# Side-chain substitutions in a nanobody modelled against a TetR-family regulator

The target is a regulatory protein of the TetR family from actinomycetes, and the sequence used may represent a single domain.

Target sequence: MLLVTATNDLRERRRLATQGEIEAVALELFAERGSERTTVEDIAAAAGVSQRTFFRYFPTKEDAALGVNRSFQEAFTAELARGRNVFEAVEATLAGLRTRDGAVERLLRVRCLLARDDNLNRAAIAFDTQACHSNQKLMGGTLRARVVMETVSVALRASLDDWALRRHDGEDADLLEIFREACRYTNLTETP

The binder is a 125-residue nanobody (VHH).

Starting sequence: QVQLVESGGGSVQAGGSLRLSCVASGDLASVFDLGWFRQAPGKEREGVAALSLLRRKTYYADSVKGRFTVSLDNAKNTVYLQMNSLKPEDTALYYCAARTILAKRSSPFSGFNYWGQGTQVTVSA

Here is the predicted structure of the unmutated complex.
Amino acid sequence: MLLVTATNDLRERRRLATQGEIEAVALELFAERGSERTTVEDIAAAAGVSQRTFFRYFPTKEDAALGVNRSFQEAFTAELARGRNVFEAVEATLAGLRTRDGAVERLLRVRCLLARDDNLNRAAIAFDTQACHSNQKLMGGTLRARVVMETVSVALRASLDDWALRRHDGEDADLLEIFREACRYTNLTETP
Amino acid sequence: QVQLVESGGGSVQAGGSLRLSCVASGDLASVFDLGWFRQAPGKEREGVAALSLLRRKTYYADSVKGRFTVSLDNAKNTVYLQMNSLKPEDTALYYCAARTILAKRSSPFSGFNYWGQGTQVTVSA
Repeated sequence: MLLVTATNDLRERRRLATQGEIEAVALELFAERGSERTTVEDIAAAAGVSQRTFFRYFPTKEDAALGVNRSFQEAFTAELARGRNVFEAVEATLAGLRTRDGAVERLLRVRCLLARDDNLNRAAIAFDTQACHSNQKLMGGTLRARVVMETVSVALRASLDDWALRRHDGEDADLLEIFREACRYTNLTETP
Repeated sequence: QVQLVESGGGSVQAGGSLRLSCVASGDLASVFDLGWFRQAPGKEREGVAALSLLRRKTYYADSVKGRFTVSLDNAKNTVYLQMNSLKPEDTALYYCAARTILAKRSSPFSGFNYWGQGTQVTVSA
């Protein structure tokens, strides 16, 4: 039991490290020459992996830019699994970002890249749309689940946009507080 | 570690046009803004045009509004400054610049921390 658990933890840590390396390289190349002019071969070579290895982690080159979106979704679903309602789960996920070194800066850098790369921006929108649909299914797939999840998604997206613009101008803006404000405008009392 | 290389400067008669180019390289993922500045002999360097990548918005000095246009070709990582209806007072050394630091700032032209070598523009009467 203990040796099997330790072996699984080591393998998972190595997997996350390789994934992170590929993600960092992809973002650098996309920023340098644009996503349309960057190939999986370019990313794999720069990351020191084969194209086959790349595809084990990412279905497409664009997915390598979406680590922030993926991490948010994973944290959010973990908070739902703890029994939090949708609004609480978003708040807990955002609070977690505040405690991680460099997470805020990484989020801003990715948003700047998406603002200048239409191909990556479309991929990010597609990811977020699928995440929203998956979350609705996790909540039972009801009309209520759809309305609550779509409303929270709008509030979150608006909050991220507002926050990013304030931070871009050097303001000390708190994403969690902006999200709380945005939620007040929705007039939803949510229960899963 | 952003490198900026300008080109396209030269001499032109008043009323003419020039297009400056600036090729950016290095850590471009860290860049939030790009811009053009100029310094005439005996004067302080001043902002001419700026591009906010996040806001997708351009800013211009009052003296050049309507005459100059800044743009970005993402595929080539090249920032352009199209200068039309040039005047003798536009004569200056023109610099490309980038901002990578999120420090608080008072204008779209402050906070730039990477600079090119400059390209000379001379407008004769």

The site is largely helical. Hydrophobic target residues such as Ala31, Cys112, Ala115 and Leu165 lie among polar ones, including Arg109, Arg116, Asp118, His168 and Asp169. All three binder CDR loops and part of the framework reach it. Numbering is sequential along each chain and follows no antibody scheme.

All structures and all changes in binding described here are computational predictions, with no measurement to confirm them. Each design adds mutations to the best binder so far, called the incumbent, and is compared with it.

## The surface around target Arg109 and Ala31

Design 1 introduces A29T+L102Y into the starting nanobody. Ala29, in CDR1, grazes target Ala31 and Arg109, while Leu102, in CDR3, is only loosely associated with target Leu108, Arg167, His168 and Gly170. Predicted affinity increases, and the design becomes the incumbent. Thr29 lies against target Arg109 and hydrogen-bonds to it, and Tyr102 hydrogen-bonds to both that arginine and target Glu105. Hydroxyl groups plausibly suit this charged patch better than hydrocarbon does, although the gain cannot be assigned to either mutation alone.

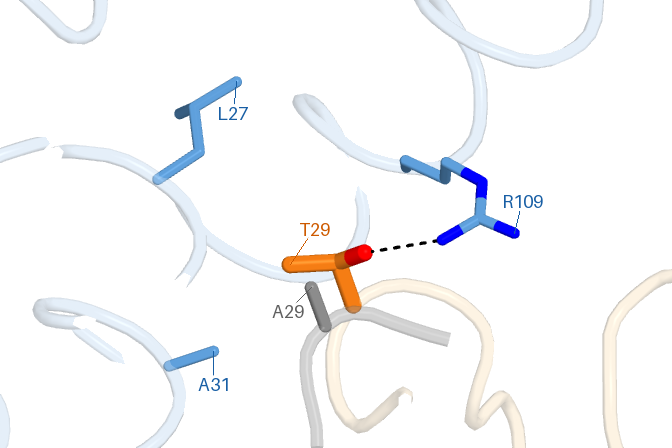
A29T is shown with target Leu27, Ala31 and Arg109, with the old side chain in gray, the new one in orange and target residues in blue, as in all close-ups. The close-ups each come from a single predicted structure, whose polar contacts are dashed; a bond that most other predictions lack is treated as absent in the text.

Design 2 carries S30G, at a CDR1 serine that makes only glancing contact with target Arg109. It is a far poorer predicted binder, with no reliable placement on the target, and is discarded. So marginal a contact does not explain the result. Glycine may give the loop too much freedom, making its bound shape harder to hold.

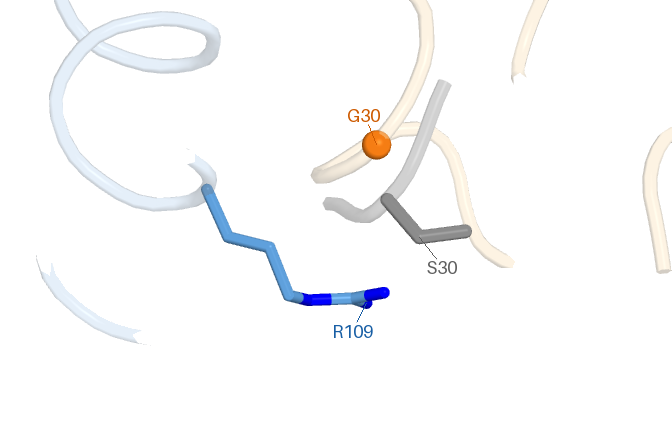
S30G is shown with target Arg109.

In design 3, L28I+T29W alters adjacent CDR1 residues. Leu28 rests on target Ala31, and Thr29 is hydrogen-bonded to target Arg109. Predicted binding is greatly reduced, so neither mutation is kept. The complex cannot be modelled with confidence. Tryptophan may be too bulky for the space, or isoleucine, which branches next to the backbone, may fit less well than leucine.

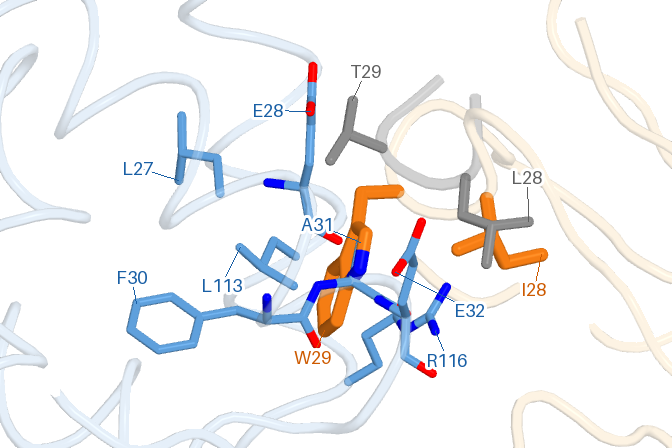
L28I+T29W is overlaid on the incumbent's pose, with target residues including Leu27, Ala31, Glu32, Leu113 and Arg116.

## The surface around target His168

Design 4 combines D33H+R105K. Asp33, in CDR1, hydrogen-bonds to target His168, and Arg105, in CDR3, lies along that histidine and forms a salt bridge with target Asp169. The design is markedly inferior by the score and is set aside. No dependable pose emerges. Exchanging a small carboxylate for an imidazole ring could disturb the bond to target His168, but the lysine may also contribute.

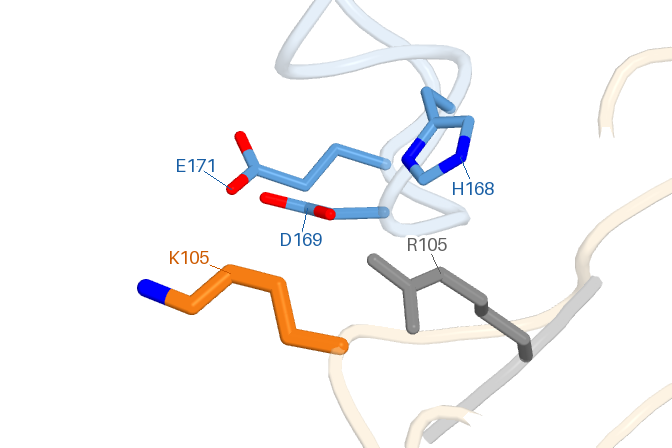
R105K is overlaid on the incumbent's pose, with target His168, Asp169 and Glu171.

Design 5, R105K+N113D, pairs the same replacement of the arginine facing target His168 and Asp169 with a change at Asn113, a CDR3 residue with no persistent target contact. Predicted affinity decreases, and the incumbent stands. Lys105 preserves the salt bridge and adds a hydrogen bond to target His168, while Asp113 also stays clear of the target. However, binder Phe32 loses contact with target Arg167, and binder Arg99 loses its bond to the His168 backbone, so the cost may be indirect. Because the lysine permits a defined complex here, D33H is the likelier source of the severe loss in design 4.

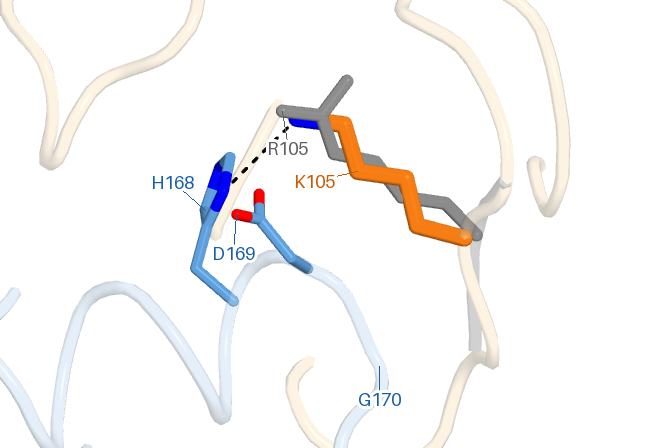
R105K is shown with target His168, Asp169 and Gly170.

Design 6 makes the single mutation F32W in CDR1, where the phenyl ring sits against target Leu108, Cys112, Arg167 and His168. Predicted binding is improved, and Trp32 is carried forward. The indole meets the same target residues. With no new partner to explain the gain, the likely reason is that a broader ring covers this surface more completely.

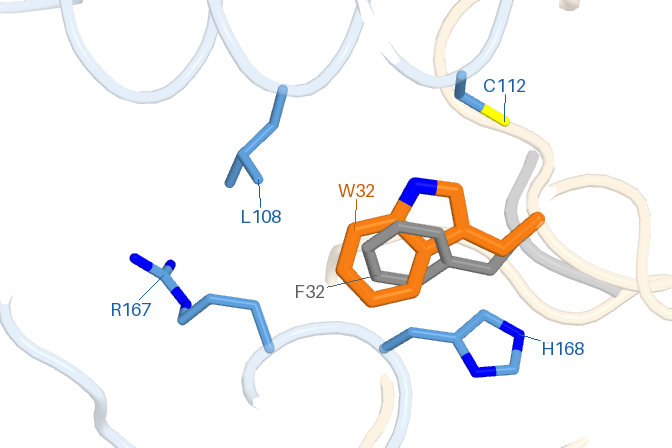
F32W is shown with target Leu108, Cys112, Arg167 and His168.

## The CDR2 and CDR3 contact surfaces

R56S+Y102R defines design 7. Arg56, in CDR2, bonds to the backbone of target Ala115 and pairs with target Asp118, while Tyr102 hydrogen-bonds to target Glu105 and Arg109. Predicted affinity decreases sharply, and both mutations are dropped. The binder has no well-defined position on the target. Serine is probably too short to reach the partners of Arg56, and an arginine at binder position 102 could be repelled by target Arg109 despite the nearby glutamate. These effects cannot be separated.

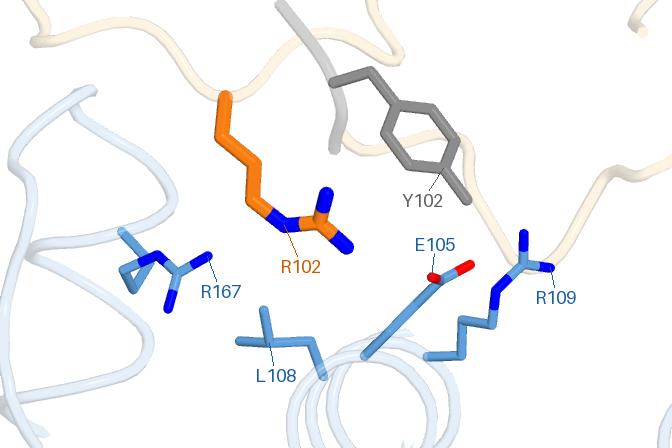
Y102R is overlaid on the incumbent's pose, with target Glu105, Leu108, Arg109 and Arg167.

Design 8 applies L54V to the CDR2 leucine that nestles against target Ala164, Leu165 and His168. The result is a poorer predicted binder and is not retained. Val54 touches target Cys112 and His168 but no longer reaches Ala164 or Leu165. Some contacts appear elsewhere, while framework residues Asn74 and Asn77 lose hydrogen bonds to target Arg116. The shorter side chain probably leaves a hydrophobic patch underfilled.

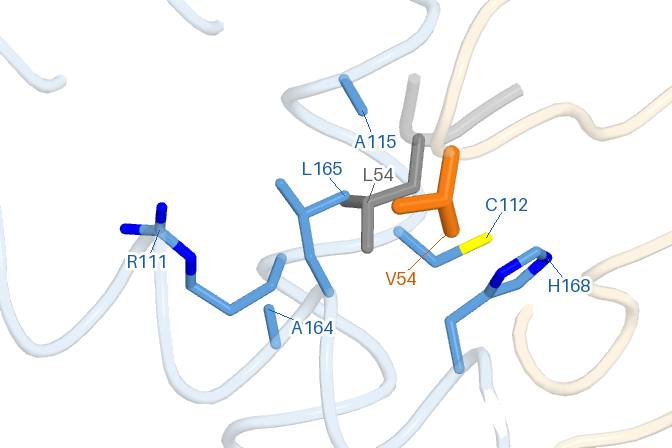
L54V is shown with target Arg111, Cys112, Ala115, Ala164, Leu165 and His168.

In design 9, S30P+R105E replaces the serine at the edge of target Arg109 and the arginine that lies on target His168 and pairs with Asp169. Predicted binding is strongly reduced, leaving the incumbent in place. No trustworthy complex is obtained. The charge reversal is a plausible cause, since it puts a carboxylate beside target Asp169, although this design alone cannot exclude an effect of proline.

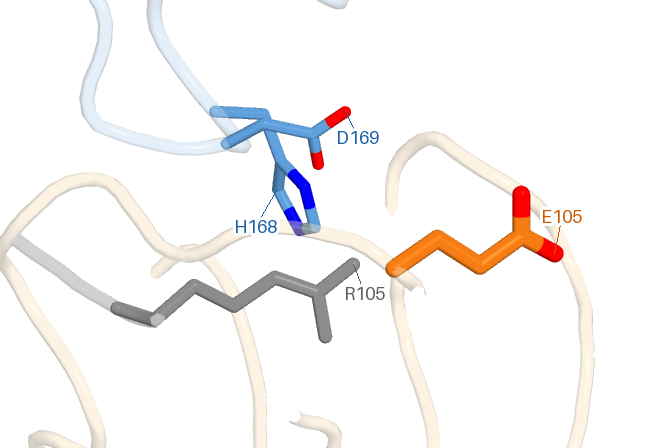
R105E is overlaid on the incumbent's pose, with target His168 and Asp169.

Design 10 introduces R99Y in CDR3, where the arginine hydrogen-bonds to target His168, including its backbone. Predicted affinity increases substantially, making this the new incumbent. Tyr99 keeps a backbone hydrogen bond and also presses against the histidine. Nearby, binder Ile101 shifts from target Glu105 to Leu108, and binder Lys104 gains a salt bridge with target Asp172 as binder Arg105 loses its own with Asp169. Tyrosine seems to suit the position because it offers both a hydrogen-bond donor and a rigid surface for packing.

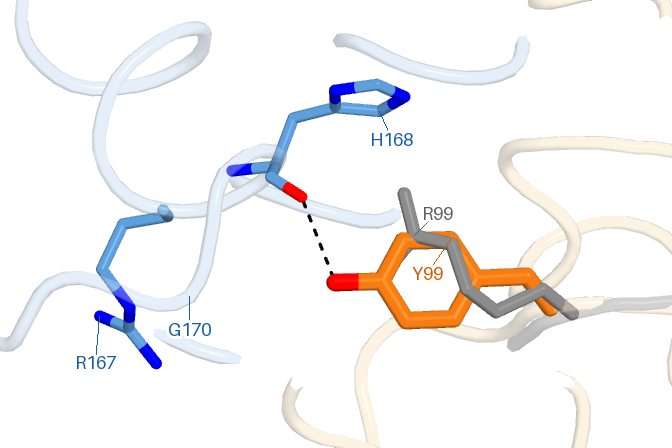
R99Y is shown with target Arg167, His168 and Gly170.

## The CDR1 and CDR2 contact surfaces

Design 11 carries L28V+R55K. Leu28 contacts target Ala31, and Arg55, in CDR2, runs along target Leu165 and His168 and forms a salt bridge with Asp169. The design is far inferior by the score and goes no further. Although both mutations are conservative, its pose is uncertain. Valine has less reach than leucine, and lysine keeps the charge but lacks the flat guanidinium group, so either could loosen the fit.

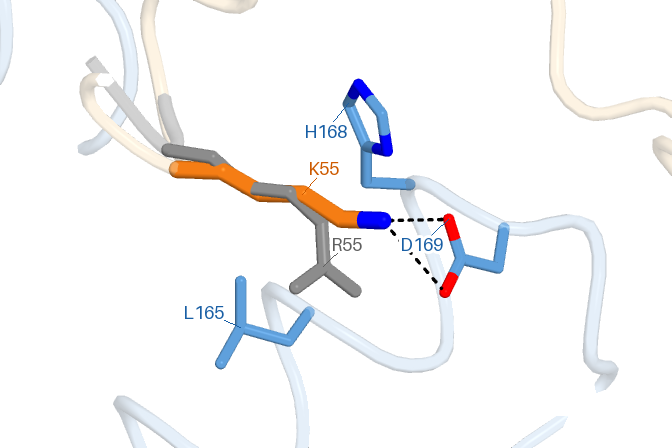
R55K is shown with target Leu165, His168 and Asp169.

Design 12, T29Y+W32T, changes the threonine bonded to target Arg109 and the tryptophan covering target Cys112, Arg167 and His168. Predicted binding falls steeply, and the incumbent is retained. The binder finds no convincing placement. Threonine cannot cover the area of an indole, which is consistent with the benefit of F32W. Tyrosine may also crowd binder position 29, as tryptophan may have done in design 3.

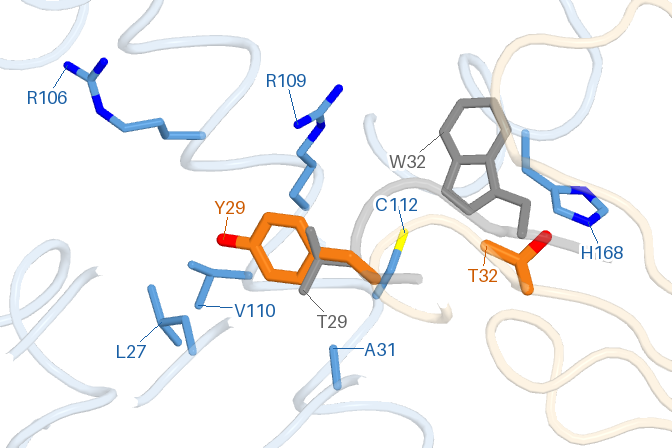
T29Y+W32T is shown with target residues including Ala31, Arg109, Cys112 and His168.

Design 13 makes the mutation L53F in CDR2, at a leucine that only brushes target Ala115 and Arg116. Predicted binding is essentially unchanged, and the leucine is kept. Phe53 does lie against target Arg116, but this added contact, probably peripheral, brings no evident benefit.

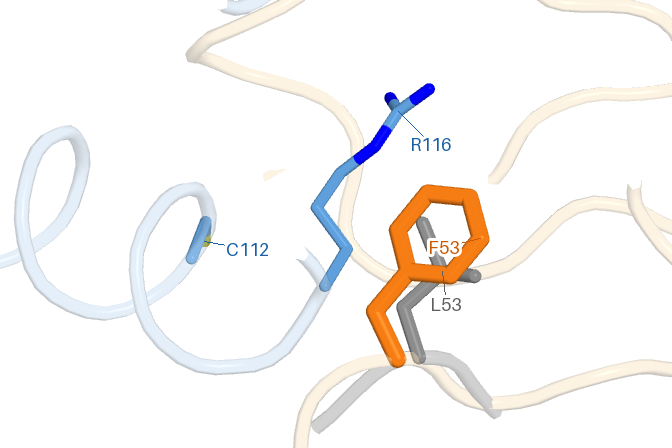
L53F is shown with target Cys112 and Arg116.

## Side chains facing target His168, Arg109 and Ala115

Design 14 applies Y99A to the tyrosine that abuts target His168 and bonds to its backbone. Predicted affinity decreases greatly, so Tyr99 stays. Ala99 makes no lasting contact with the target, and binder Arg105 loses its packing against target Asp169. This single mutation supports a major role for the tyrosine, without distinguishing its ring from its hydroxyl.

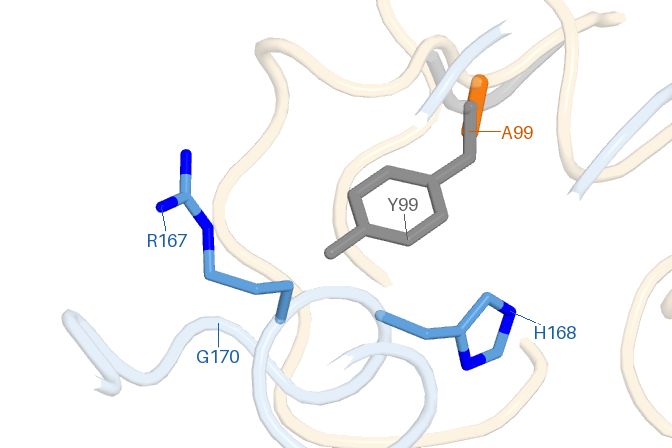
Y99A is shown with target Arg167, His168 and Gly170.

In design 15, S30M+Y99F lengthens the side chain that skirts target Arg109 and removes the hydroxyl from the tyrosine bonded to target His168. This is a much poorer predicted binder and is rejected. Met30 remains marginal to the interface, while Phe99 has no hydrogen bond and scarcely meets the histidine. The salt bridge from binder Lys104 to target Asp172 also disappears, though binder Arg105 gains a bond to His168. The hydroxyl probably holds the ring in place, but methionine may share responsibility for the loss.

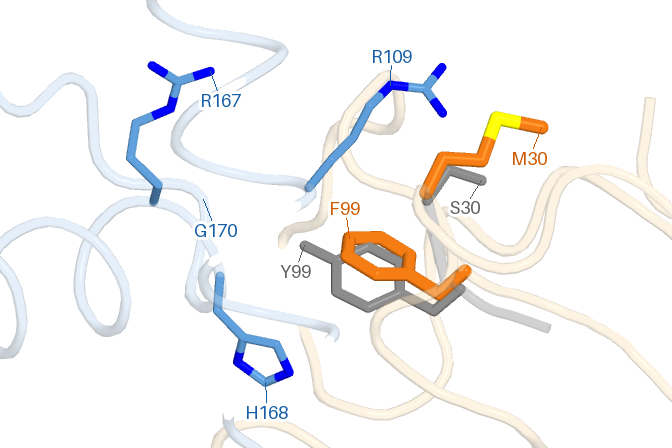
S30M+Y99F is shown with target Arg109, Arg167, His168 and Gly170.

Design 16 combines T29A+K104R, affecting the threonine bonded to target Arg109 and the CDR3 lysine paired with target Asp172. It is about equal to the incumbent by the score and is not adopted. Arg104 maintains the salt bridge. Ala29 loses the hydrogen bond and touches the target only lightly, while binder Ile101 gains contact with target Arg109. Unless the two mutations offset each other, the threonine's bond matters little, which hints that Tyr102 supplied more of the gain in design 1.

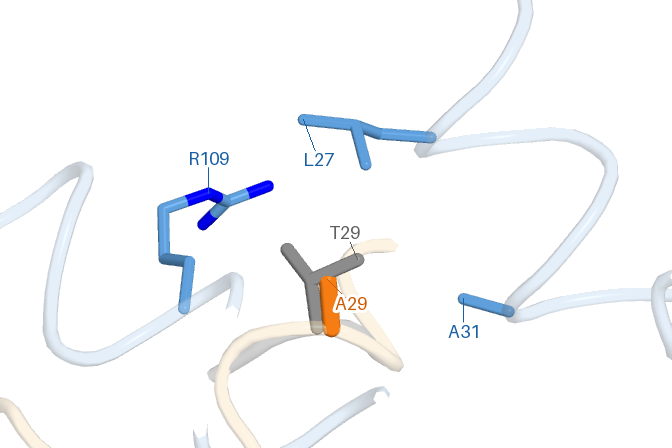
T29A is shown with target Leu27, Ala31 and Arg109.

Design 17 carries R56K, at the arginine that bonds to the target Ala115 backbone and pairs with Asp118. Predicted affinity shows no clear change, and Arg56 remains. Lys56 rests on target Ala115 but makes neither polar interaction. Those bonds therefore appear dispensable when a long, basic side chain is present, so their loss alone is unlikely to explain design 7.

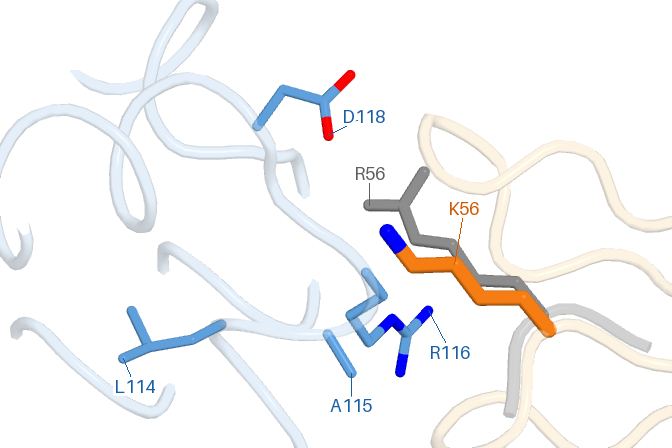
R56K is shown with target Leu114, Ala115, Arg116 and Asp118.

Design 18 introduces S30P+L54F. Ser30 is at the margin of target Arg109, and Leu54 sits against target Ala164, Leu165 and His168. Predicted binding is improved, and both mutations are kept. Pro30 packs against target Arg109, and Phe54 extends the leucine's contacts to target Ala115. Target Arg116 now makes backbone hydrogen bonds with binder Leu28 and Val31 in place of its bonds to Asn74. Binder Thr29 loses its hydrogen bond, and binder Asp27 comes close to the like-charged target Glu28.

Proline may stiffen CDR1 and phenylalanine may fill the hydrophobic patch, mirroring the losses with S30G and L54V, but neither is tested alone. That proline is accommodated here also points to R105E as the main problem in design 9.

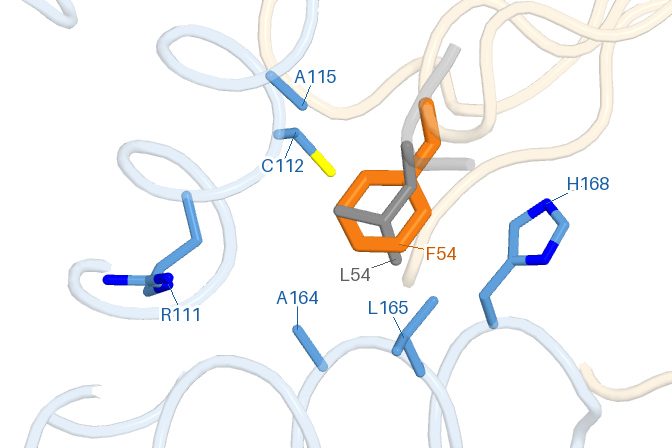
L54F is shown with target Arg111, Cys112, Ala115, Ala164, Leu165 and His168.

## The interface as a whole

Design 18 is the best overall. With A29T+S30P+F32W+L54F+R99Y+L102Y, it is a far better predicted binder than the starting nanobody, and its interface is modelled with confidence.

Final sequence: QVQLVESGGGSVQAGGSLRLSCVASGDLTPVWDLGWFRQAPGKEREGVAALSLFRRKTYYADSVKGRFTVSLDNAKNTVYLQMNSLKPEDTALYYCAAYTIYAKRSSPFSGFNYWGQGTQVTVSA

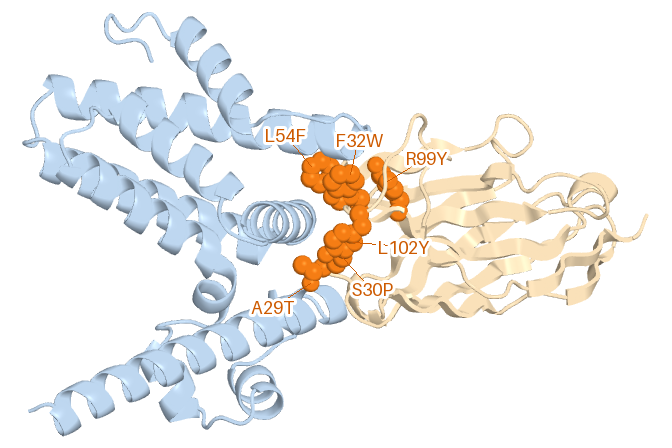
The whole final complex is shown with the target in pale blue, the binder in pale orange and the side chains that differ from the start as orange spheres.

The predictions favor a binder that surrounds target His168 with aromatic and hydrogen-bonding side chains. The clearest preferences, each supported by single mutations, are for tyrosine at binder position 99, where it can bond to the histidine's backbone, and for tryptophan at 32, over target Leu108 and Cys112. Binder position 54 favors a hydrophobic side chain large enough to reach target Ala164 and Leu165, such as leucine or phenylalanine.

On evidence from paired mutations, the predictions also favor binder Tyr102 against target Glu105 and Arg109, a compact residue at 29 and proline at 30. Binder Leu28, Asp33, Arg55 and Arg105 are best retained, the two arginines facing target Asp169. There is more latitude at binder position 53, which tolerates leucine or phenylalanine, and at 56 and 104, which tolerate either lysine or arginine.

The changes most clearly disfavored are glycine at binder position 30, valine at 54 and alanine at 99. Large aromatics at 29, a small residue at 32, loss of the hydroxyl at 99 and an acidic residue at 105 are also best avoided, although each appears only alongside another mutation.